# Nanobody variants against a bacterial cytoplasmic protein

Target, a bacterial cytoplasmic protein (possibly a single domain of it): MEIKKASEYSIYNMAELANSILAGCYYCKSIFNASEIKETTDDGKTALCPKCGIDSVLPESSPFQLNSETLTALNKFWF

Starting nanobody, numbered sequentially along the chain rather than by an antibody scheme: DVQLVESGGGLVQPGGSLRLSCAASESIASISRLAWYRQGPGEQRELVAVIYSGGRTVYADSVKGRFTISRDNAKNMVYLLMSNLRPEDTAVYYCNRWAYAPWGQGTQVTVSS

The predicted pose of the binder on its target:
Amino acid sequence: MEIKKASEYSIYNMAELANSILAGCYYCKSIFNASEIKETTDDGKTALCPKCGIDSVLPESSPFQLNSETLTALNKFWF
Amino acid sequence: DVQLVESGGGLVQPGGSLRLSCAASESIASISRLAWYRQGPGEQRELVAVIYSGGRTVYADSVKGRFTISRDNAKNMVYLLMSNLRPEDTAVYYCNRWAYAPWGQGTQVTVSS
């Protein structure tokens, strides 16, 4: 699993998130229902985290497991 | 590739202010996210502030209320206005799109009496 590829799944991701149940943010490390996403950037194509507002939201369908260990590792690399 | 060059650092007394500038080599209008990071002596680099193309901003708790990030797409500039500076704000400040992207040299801010 290539940590440096996380941004490929956290930008332009609203279409995939519309078909997702869970999402996770690798800035604040929260896991939440994708339906909680209210704000976007990139003309509506990229999600902003409903907890912290950062565009680091991963759909559950990404190659990255949504758990504390994975989100912490991503946080350390990206932030 | 967009190159980002930081400037505006210096020596300032506690309680003082500085404005940091980040000049882009190309248009930033299409860049969704621009951020300031800082790295203090012996410390890990940390996110300070983010500004999105739509104008939304996010701040680290340690600088909230004291720092203001802004962008000027017409001039291809990102700014960080720092006020009420404290010794713990001493760091090299970097402007970047993503934490893993190549880092510039940064600009040193030293807050000391």

All structures and outcomes here came from computation, and none was measured.

## S32E

In the starting design, Ser32 of CDR1 hydrogen-bonded to the target's Thr41 and Asp42. The calculation favored replacing it with glutamate, and this variant became the current lead.

Glu32 kept the bond to Thr41, lay against both target residues and hydrogen-bonded to the Asp42 backbone. The added reach may have outweighed the cost of bringing two negative charges together.

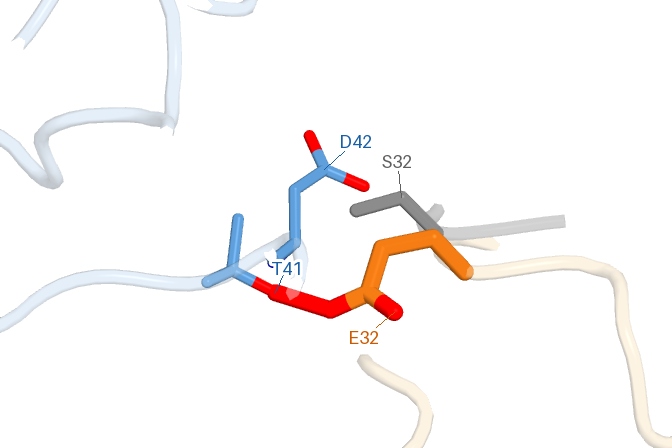
S32E beside the target's Thr41 and Asp42, with the old side chain in gray, the new one in orange and target residues in blue. Throughout, dashed lines are the polar contacts of just the one model drawn; the discussion ignores those that don't recur across predictions.

## Y52T, R56Y and Y100V

In CDR2, Tyr52 rested on the target's Thr41, Leu48 and Asp55, hydrogen-bonding to both the side chain and backbone of Asp55. Arg56 formed a salt bridge with target Glu39, bonded to the Thr40 backbone and touched Leu48, while Tyr100 of CDR3 lay against target Trp78. Substituting all three was strongly disfavored.

No reliable complex was predicted. Two aromatic rings and a charge pair had been removed together, so no single loss could be blamed.

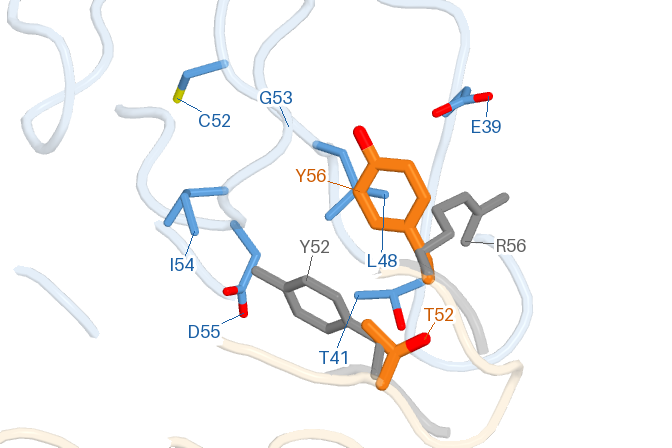
Y52T and R56Y, laid onto the earlier design's pose, near target Glu39, Thr41, Leu48 and Asp55.

## Y52P

This variant changed only Tyr52, with its contacts to the target's Thr41, Leu48 and Asp55. Proline was heavily disfavored by the calculation.

The nanobody could not be placed with confidence. Proline offers neither a broad ring face nor a hydrogen-bond donor, and it may also have distorted CDR2.

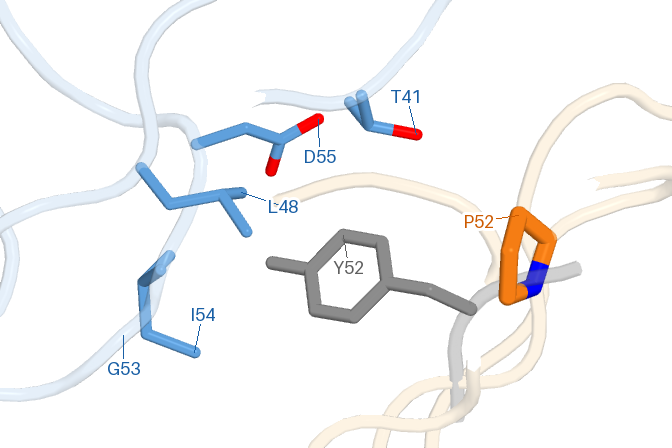
Y52P with target Thr41, Leu48 and Asp55.

## E32Y, Y52Q and Y100G

Three substitutions replaced Glu32, which met the target's Thr41 and Asp42; Tyr52, which spanned Thr41, Leu48 and Asp55; and Tyr100, which touched Trp78. The calculation strongly disfavored the combination.

Again there was no dependable pose. Glutamine can hydrogen-bond but lacks a flat aromatic surface, which may have mattered at position 52, although the other substitutions could also have been responsible.

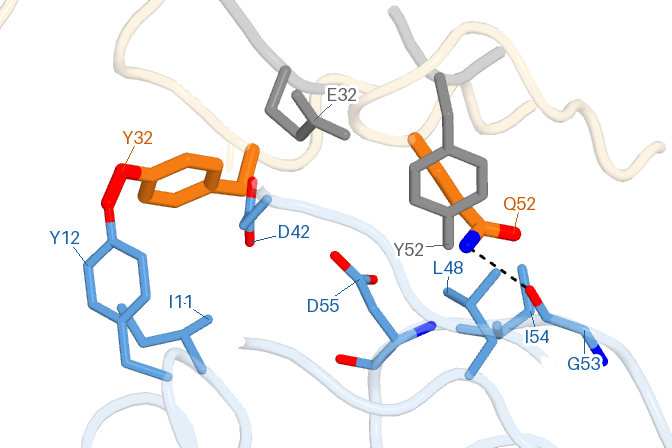
Y52Q and E32Y among target residues including Asp42, Leu48 and Asp55.

## E32Q

Glu32 hydrogen-bonded to the target's Thr41 and Asp42 backbone, close to the negative charge of Asp42. Its neutral counterpart, glutamine, was disfavored by a wide margin.

The prediction yielded no trustworthy arrangement of the two proteins. The contacts did not explain this, since glutamine has nearly the same shape and should have relieved the repulsion.

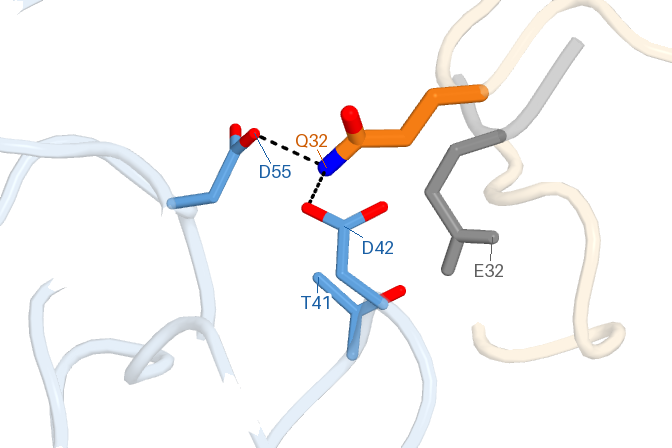
E32Q with target Thr41, Asp42 and Asp55.

## A99R

Ala99 in CDR3 touched Trp78, a helical residue near the target's C-terminus. Arginine here was favored, and the variant took over as the current lead.

Arg99 also lay against Trp78, while the nanobody's Tyr100 lost its contact with that ring. A long side chain may have covered the tryptophan better, and positive charge may have suited this acidic target, though no new salt bridge appeared.

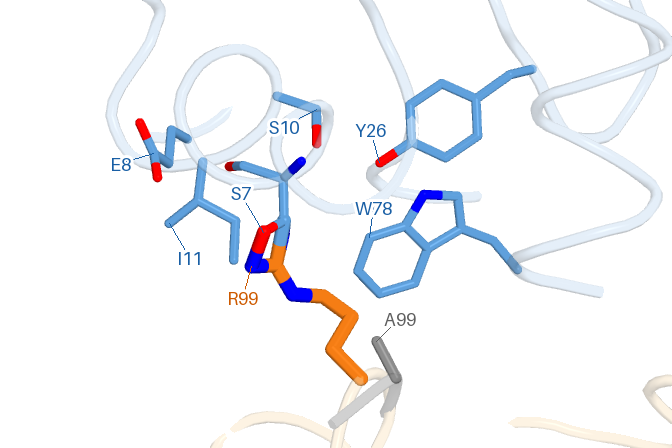
A99R with target residues including Glu8, Ile11 and Trp78.

## R33K, R56N and R99V

Three nanobody arginines were exchanged. Arg33 in CDR1 had formed salt bridges with the target's Asp42 and Asp55, Arg56 had paired with Glu39 and touched Leu48, and Arg99 had rested on Trp78. This variant was sharply disfavored relative to the current lead.

No credible complex emerged. Losing two positive charges and shortening the third plausibly weakened the match to the target's carboxylates, but the individual effects could not be separated.

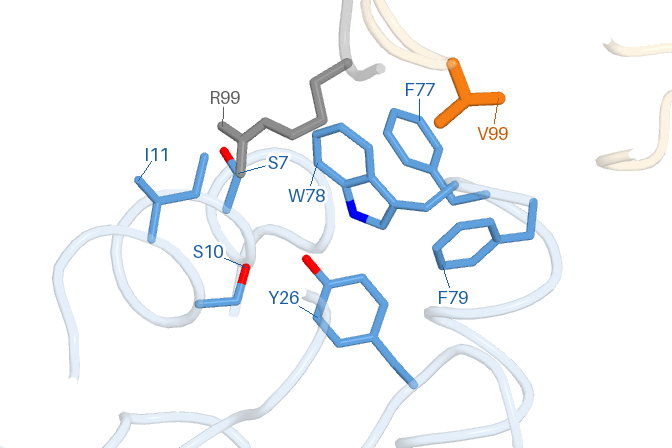
R99V, laid onto the earlier design's pose, near target Ile11, Phe77, Trp78 and Phe79.

## S53N, W98R and Y100P

In the current lead, Trp98 of CDR3 hydrogen-bonded to the target's Asp55 and lay against Asp55 and Phe79. Neither Ser53 in CDR2 nor Tyr100 had a consistent target contact. The calculation favored the three substitutions together, making this the current lead.

Arg98 formed salt bridges with both Asp42 and Asp55 and leaned on target Ile11. Pro100 met Trp78, while Asn53 remained without a steady partner. Elsewhere, the nanobody's Val50 gained contact with target Ile54, Arg33 gave up its bridge to Asp42, and Arg99 left Trp78. Placing arginine between two aspartates was a plausible source of the gain, although it was not tested alone.

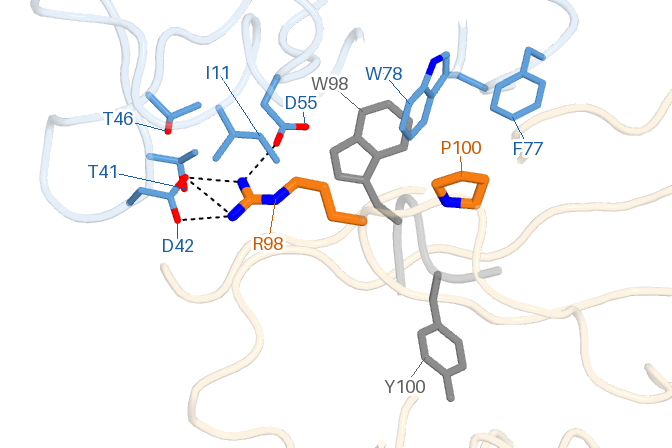
W98R and Y100P with target residues including Ile11, Asp42, Asp55 and Trp78.

## E32G, Y52F and P100R

These substitutions affected Glu32 at the target's Thr41 and Asp42, Tyr52 at Thr41, Leu48 and Asp55, and Pro100 at Trp78. The resulting variant was strongly disfavored.

Its pose was too uncertain to assign contacts. Side-chain hydrogen bonds had been removed from two loops and a rigid proline from the third, leaving the cause unresolved.

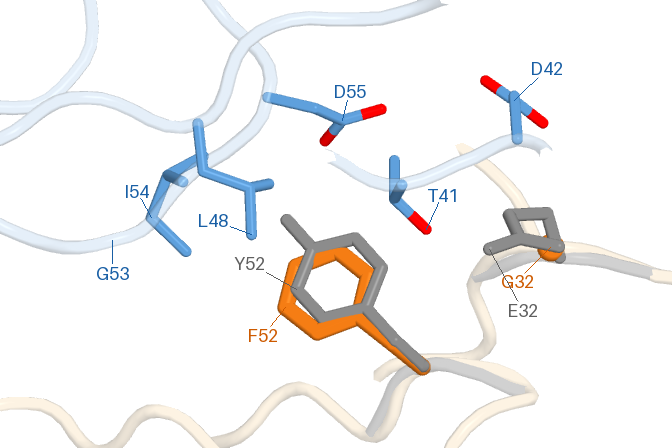
Y52F and E32G, laid onto the earlier design's pose, near target Thr41, Asp42, Leu48 and Asp55.

## R33Y

Arg33 lay against the target's Asp55 and formed a salt bridge with it. Tyrosine in its place was heavily disfavored by the calculation.

Tyr33 only grazed Asp55 and Phe79. Arg99 returned to target Trp78, but Glu32 lost its bond to the Asp42 backbone, Tyr52 lost contact with Thr41, and framework Leu47 lost a backbone hydrogen bond to target Phe79. A neutral, rigid ring probably could not replace arginine's pairing with Asp55, and it appeared to unsettle neighboring contacts.

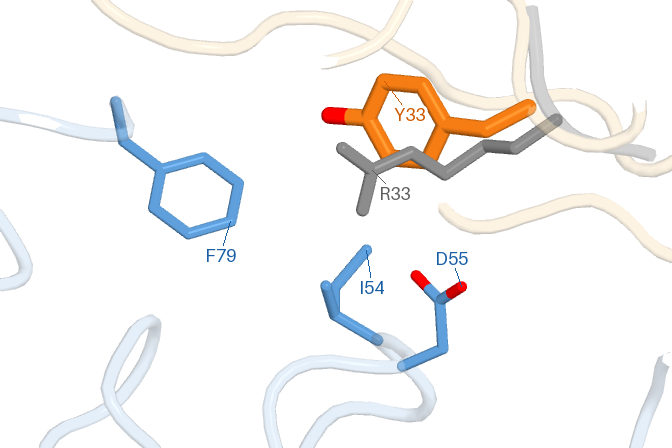
R33Y with target Ile54, Asp55 and Phe79.

## Y52F, R56K and V58A

All three substitutions fell in CDR2. Tyr52 had covered the target's Thr41, Leu48 and Asp55 and hydrogen-bonded to Asp55; Arg56 had engaged Glu39 and Leu48; and Val58 had touched Gly53 and Ile54. The calculation had no clear preference, so the current lead stayed.

Phe52 preserved the ring's packing without its hydrogen bonds, and Ala58 still reached Gly53 and Ile54. Lys56 bonded to the target's Thr40 backbone in place of arginine's contacts, and Pro100 slipped off Trp78. This suggested that the ring at position 52 mattered more than its hydroxyl, and that Y52F alone was unlikely to explain the earlier result with E32G and P100R.

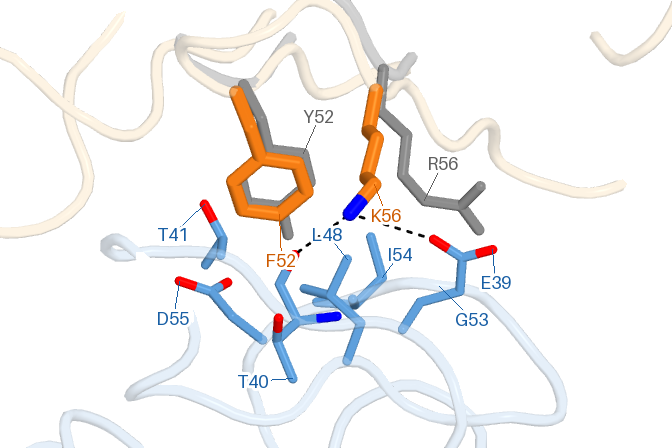
Y52F and R56K with target residues including Glu39, Thr40, Leu48 and Asp55.

## R56Q

Here Arg56, with its salt bridge to the target's Glu39 and contact with Leu48, was changed alone. Glutamine was neither favored nor disfavored, and it was not carried forward at this step.

Gln56 retained the Leu48 contact and hydrogen-bonded to the Thr40 backbone, while Pro100 again lost Trp78. The Glu39 salt bridge seemed dispensable, perhaps because a backbone hydrogen bond could compensate.

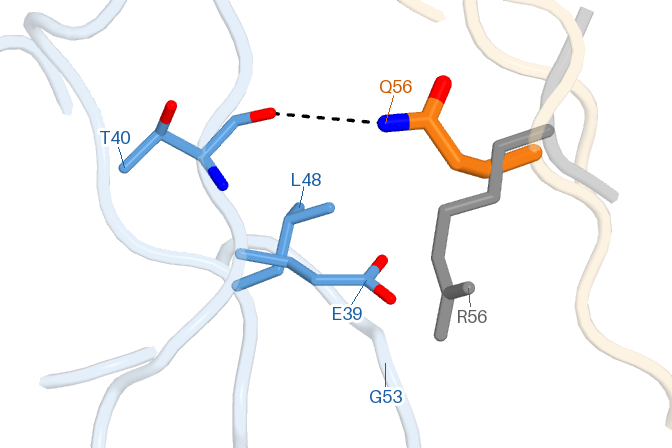
R56Q with target Glu39, Thr40, Leu48 and Gly53.

## E32S, R56Q and A101G

This variant restored serine at position 32, where glutamate had met the target's Thr41 and Asp42. It also replaced Arg56, the partner of Glu39 and Leu48, and Ala101 in CDR3, which had no regular target contact. The set was favored by the calculation and became the current lead.

Ser32 kept the Thr41 hydrogen bond without putting a negative charge beside Asp42. Gln56 bonded to Glu39 and the Thr40 backbone and touched Leu48, while Gly101 made no steady contact. Arg33 gained contact with target Phe79, and Leu47 lost its backbone bond to that residue.

Because R56Q alone had made little difference, the gain probably involved the other substitutions or their combination. Glutamate had earlier been favored over serine, so the preference at position 32 may have depended on the surrounding sequence.

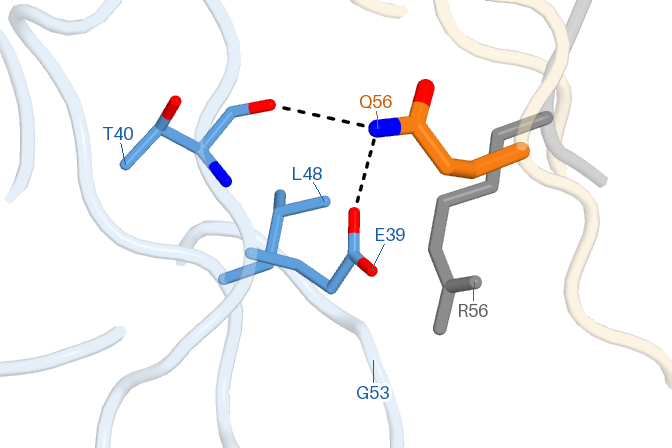
R56Q, in the three-substitution variant, with target Glu39, Thr40 and Leu48.

## R98K

Arg98 bridged the target's Asp42 and Asp55 and rested on Ile11. The calculation disfavored lysine, despite its identical charge, and arginine was retained.

Lys98 still packed and paired with Asp55, and it added hydrogen bonds to target Ser10 and the Asp55 backbone. However, it lost Asp42 and Ile11. Arginine's broad guanidinium group was probably better able to span both aspartates than lysine's single amino group.

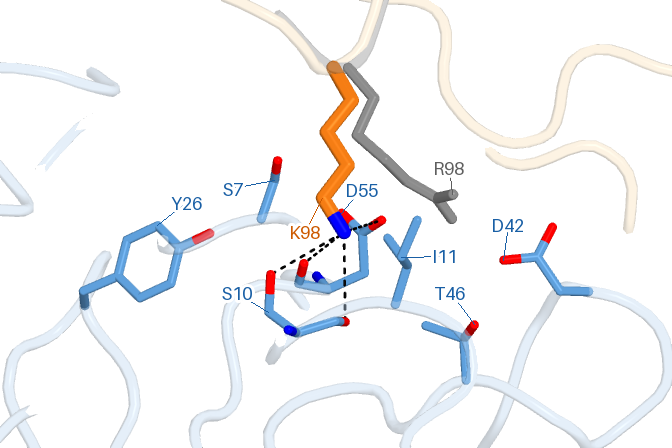
R98K with target residues including Ser10, Ile11, Asp42 and Asp55.

## S32T

Ser32 made a hydrogen bond to the target's Thr41. With threonine, the calculation showed no real preference, and the current lead kept serine.

Thr32 lay against Thr41 and Asp42 and hydrogen-bonded to Asp42 instead. Trading one polar partner for its neighbor apparently left the balance unchanged.

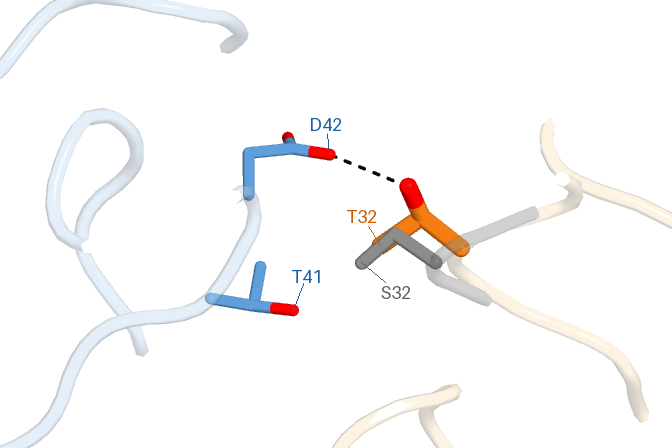
S32T with target Thr41 and Asp42.

## S32G, R33K and P100S

Before these substitutions, Ser32 bonded to the target's Thr41, Arg33 paired with Asp55 and touched Phe79, and Pro100 lay against Phe77 and Trp78. The variant was strongly disfavored and was not kept.

Gly32 reached Thr41 through its backbone, Lys33 kept the Asp55 salt bridge but lost Phe79, and Ser100 touched only Trp78. Arg99 regained Trp78, but Gln56 lost its Thr40 and Leu48 contacts, and Arg98 lost Ile11. Small losses across all three loops may have added up, with none attributable to one substitution.

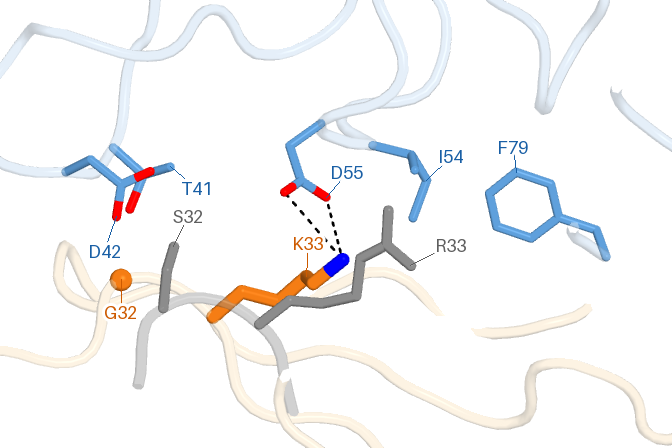
R33K and S32G with target residues including Thr41, Asp42, Asp55 and Phe79.

## The final design

The best design overall came from the E32S, R56Q and A101G variant: DVQLVESGGGLVQPGGSLRLSCAASESIASISRLAWYRQGPGEQRELVAVIYNGGQTVYADSVKGRFTISRDNAKNMVYLLMSNLRPEDTAVYYCNRRRPGPWGQGTQVTVSS

It differed from the start by S53N, R56Q, W98R, A99R, Y100P and A101G, with position 32 back at serine. The calculation strongly favored it over the starting nanobody and gave a confident interface, although real binding remained unknown.

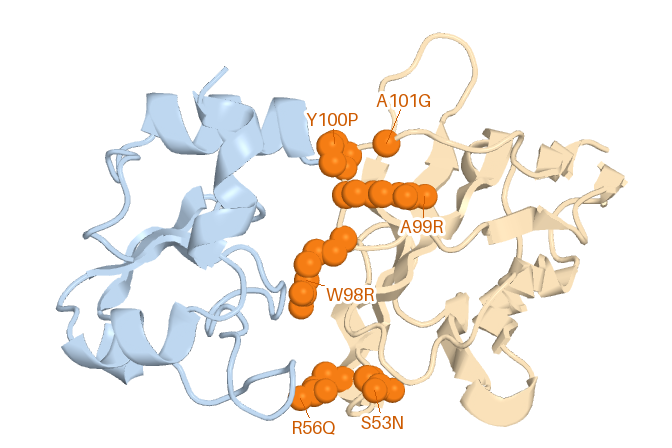
The whole final complex, with the target in pale blue, the nanobody in pale orange and side chains that differ from the start as orange spheres.

## What this target wants from a binder

The predictions favored arginines facing the target's acidic loop residues: nanobody Arg33 paired with Asp55, and Arg98 spanned Asp42 and Asp55 while touching Ile11. They also favored an aromatic ring at position 52 over target Thr41, Leu48 and Asp55, with the hydroxyl apparently optional.

Nonpolar contacts completed the modelled interface. Nanobody Leu47 met target Tyr27, Val50 and Val58 met Ile54, and Pro100 met Phe77 and Trp78, though none was tested alone. Arg99 was favored when introduced but had no steady contact in the final model.

The calculation allowed more freedom near target Glu39 to Thr41. Position 56 accepted long polar side chains, charged or neutral, and position 32 accepted serine, threonine or glutamate, depending on context.

The predictions argued against glutamine at 32, tyrosine at 33, proline at 52 and lysine at 98. Every variant that replaced Arg33 or removed the aromatic ring at 52 was strongly disfavored, although most carried other substitutions too.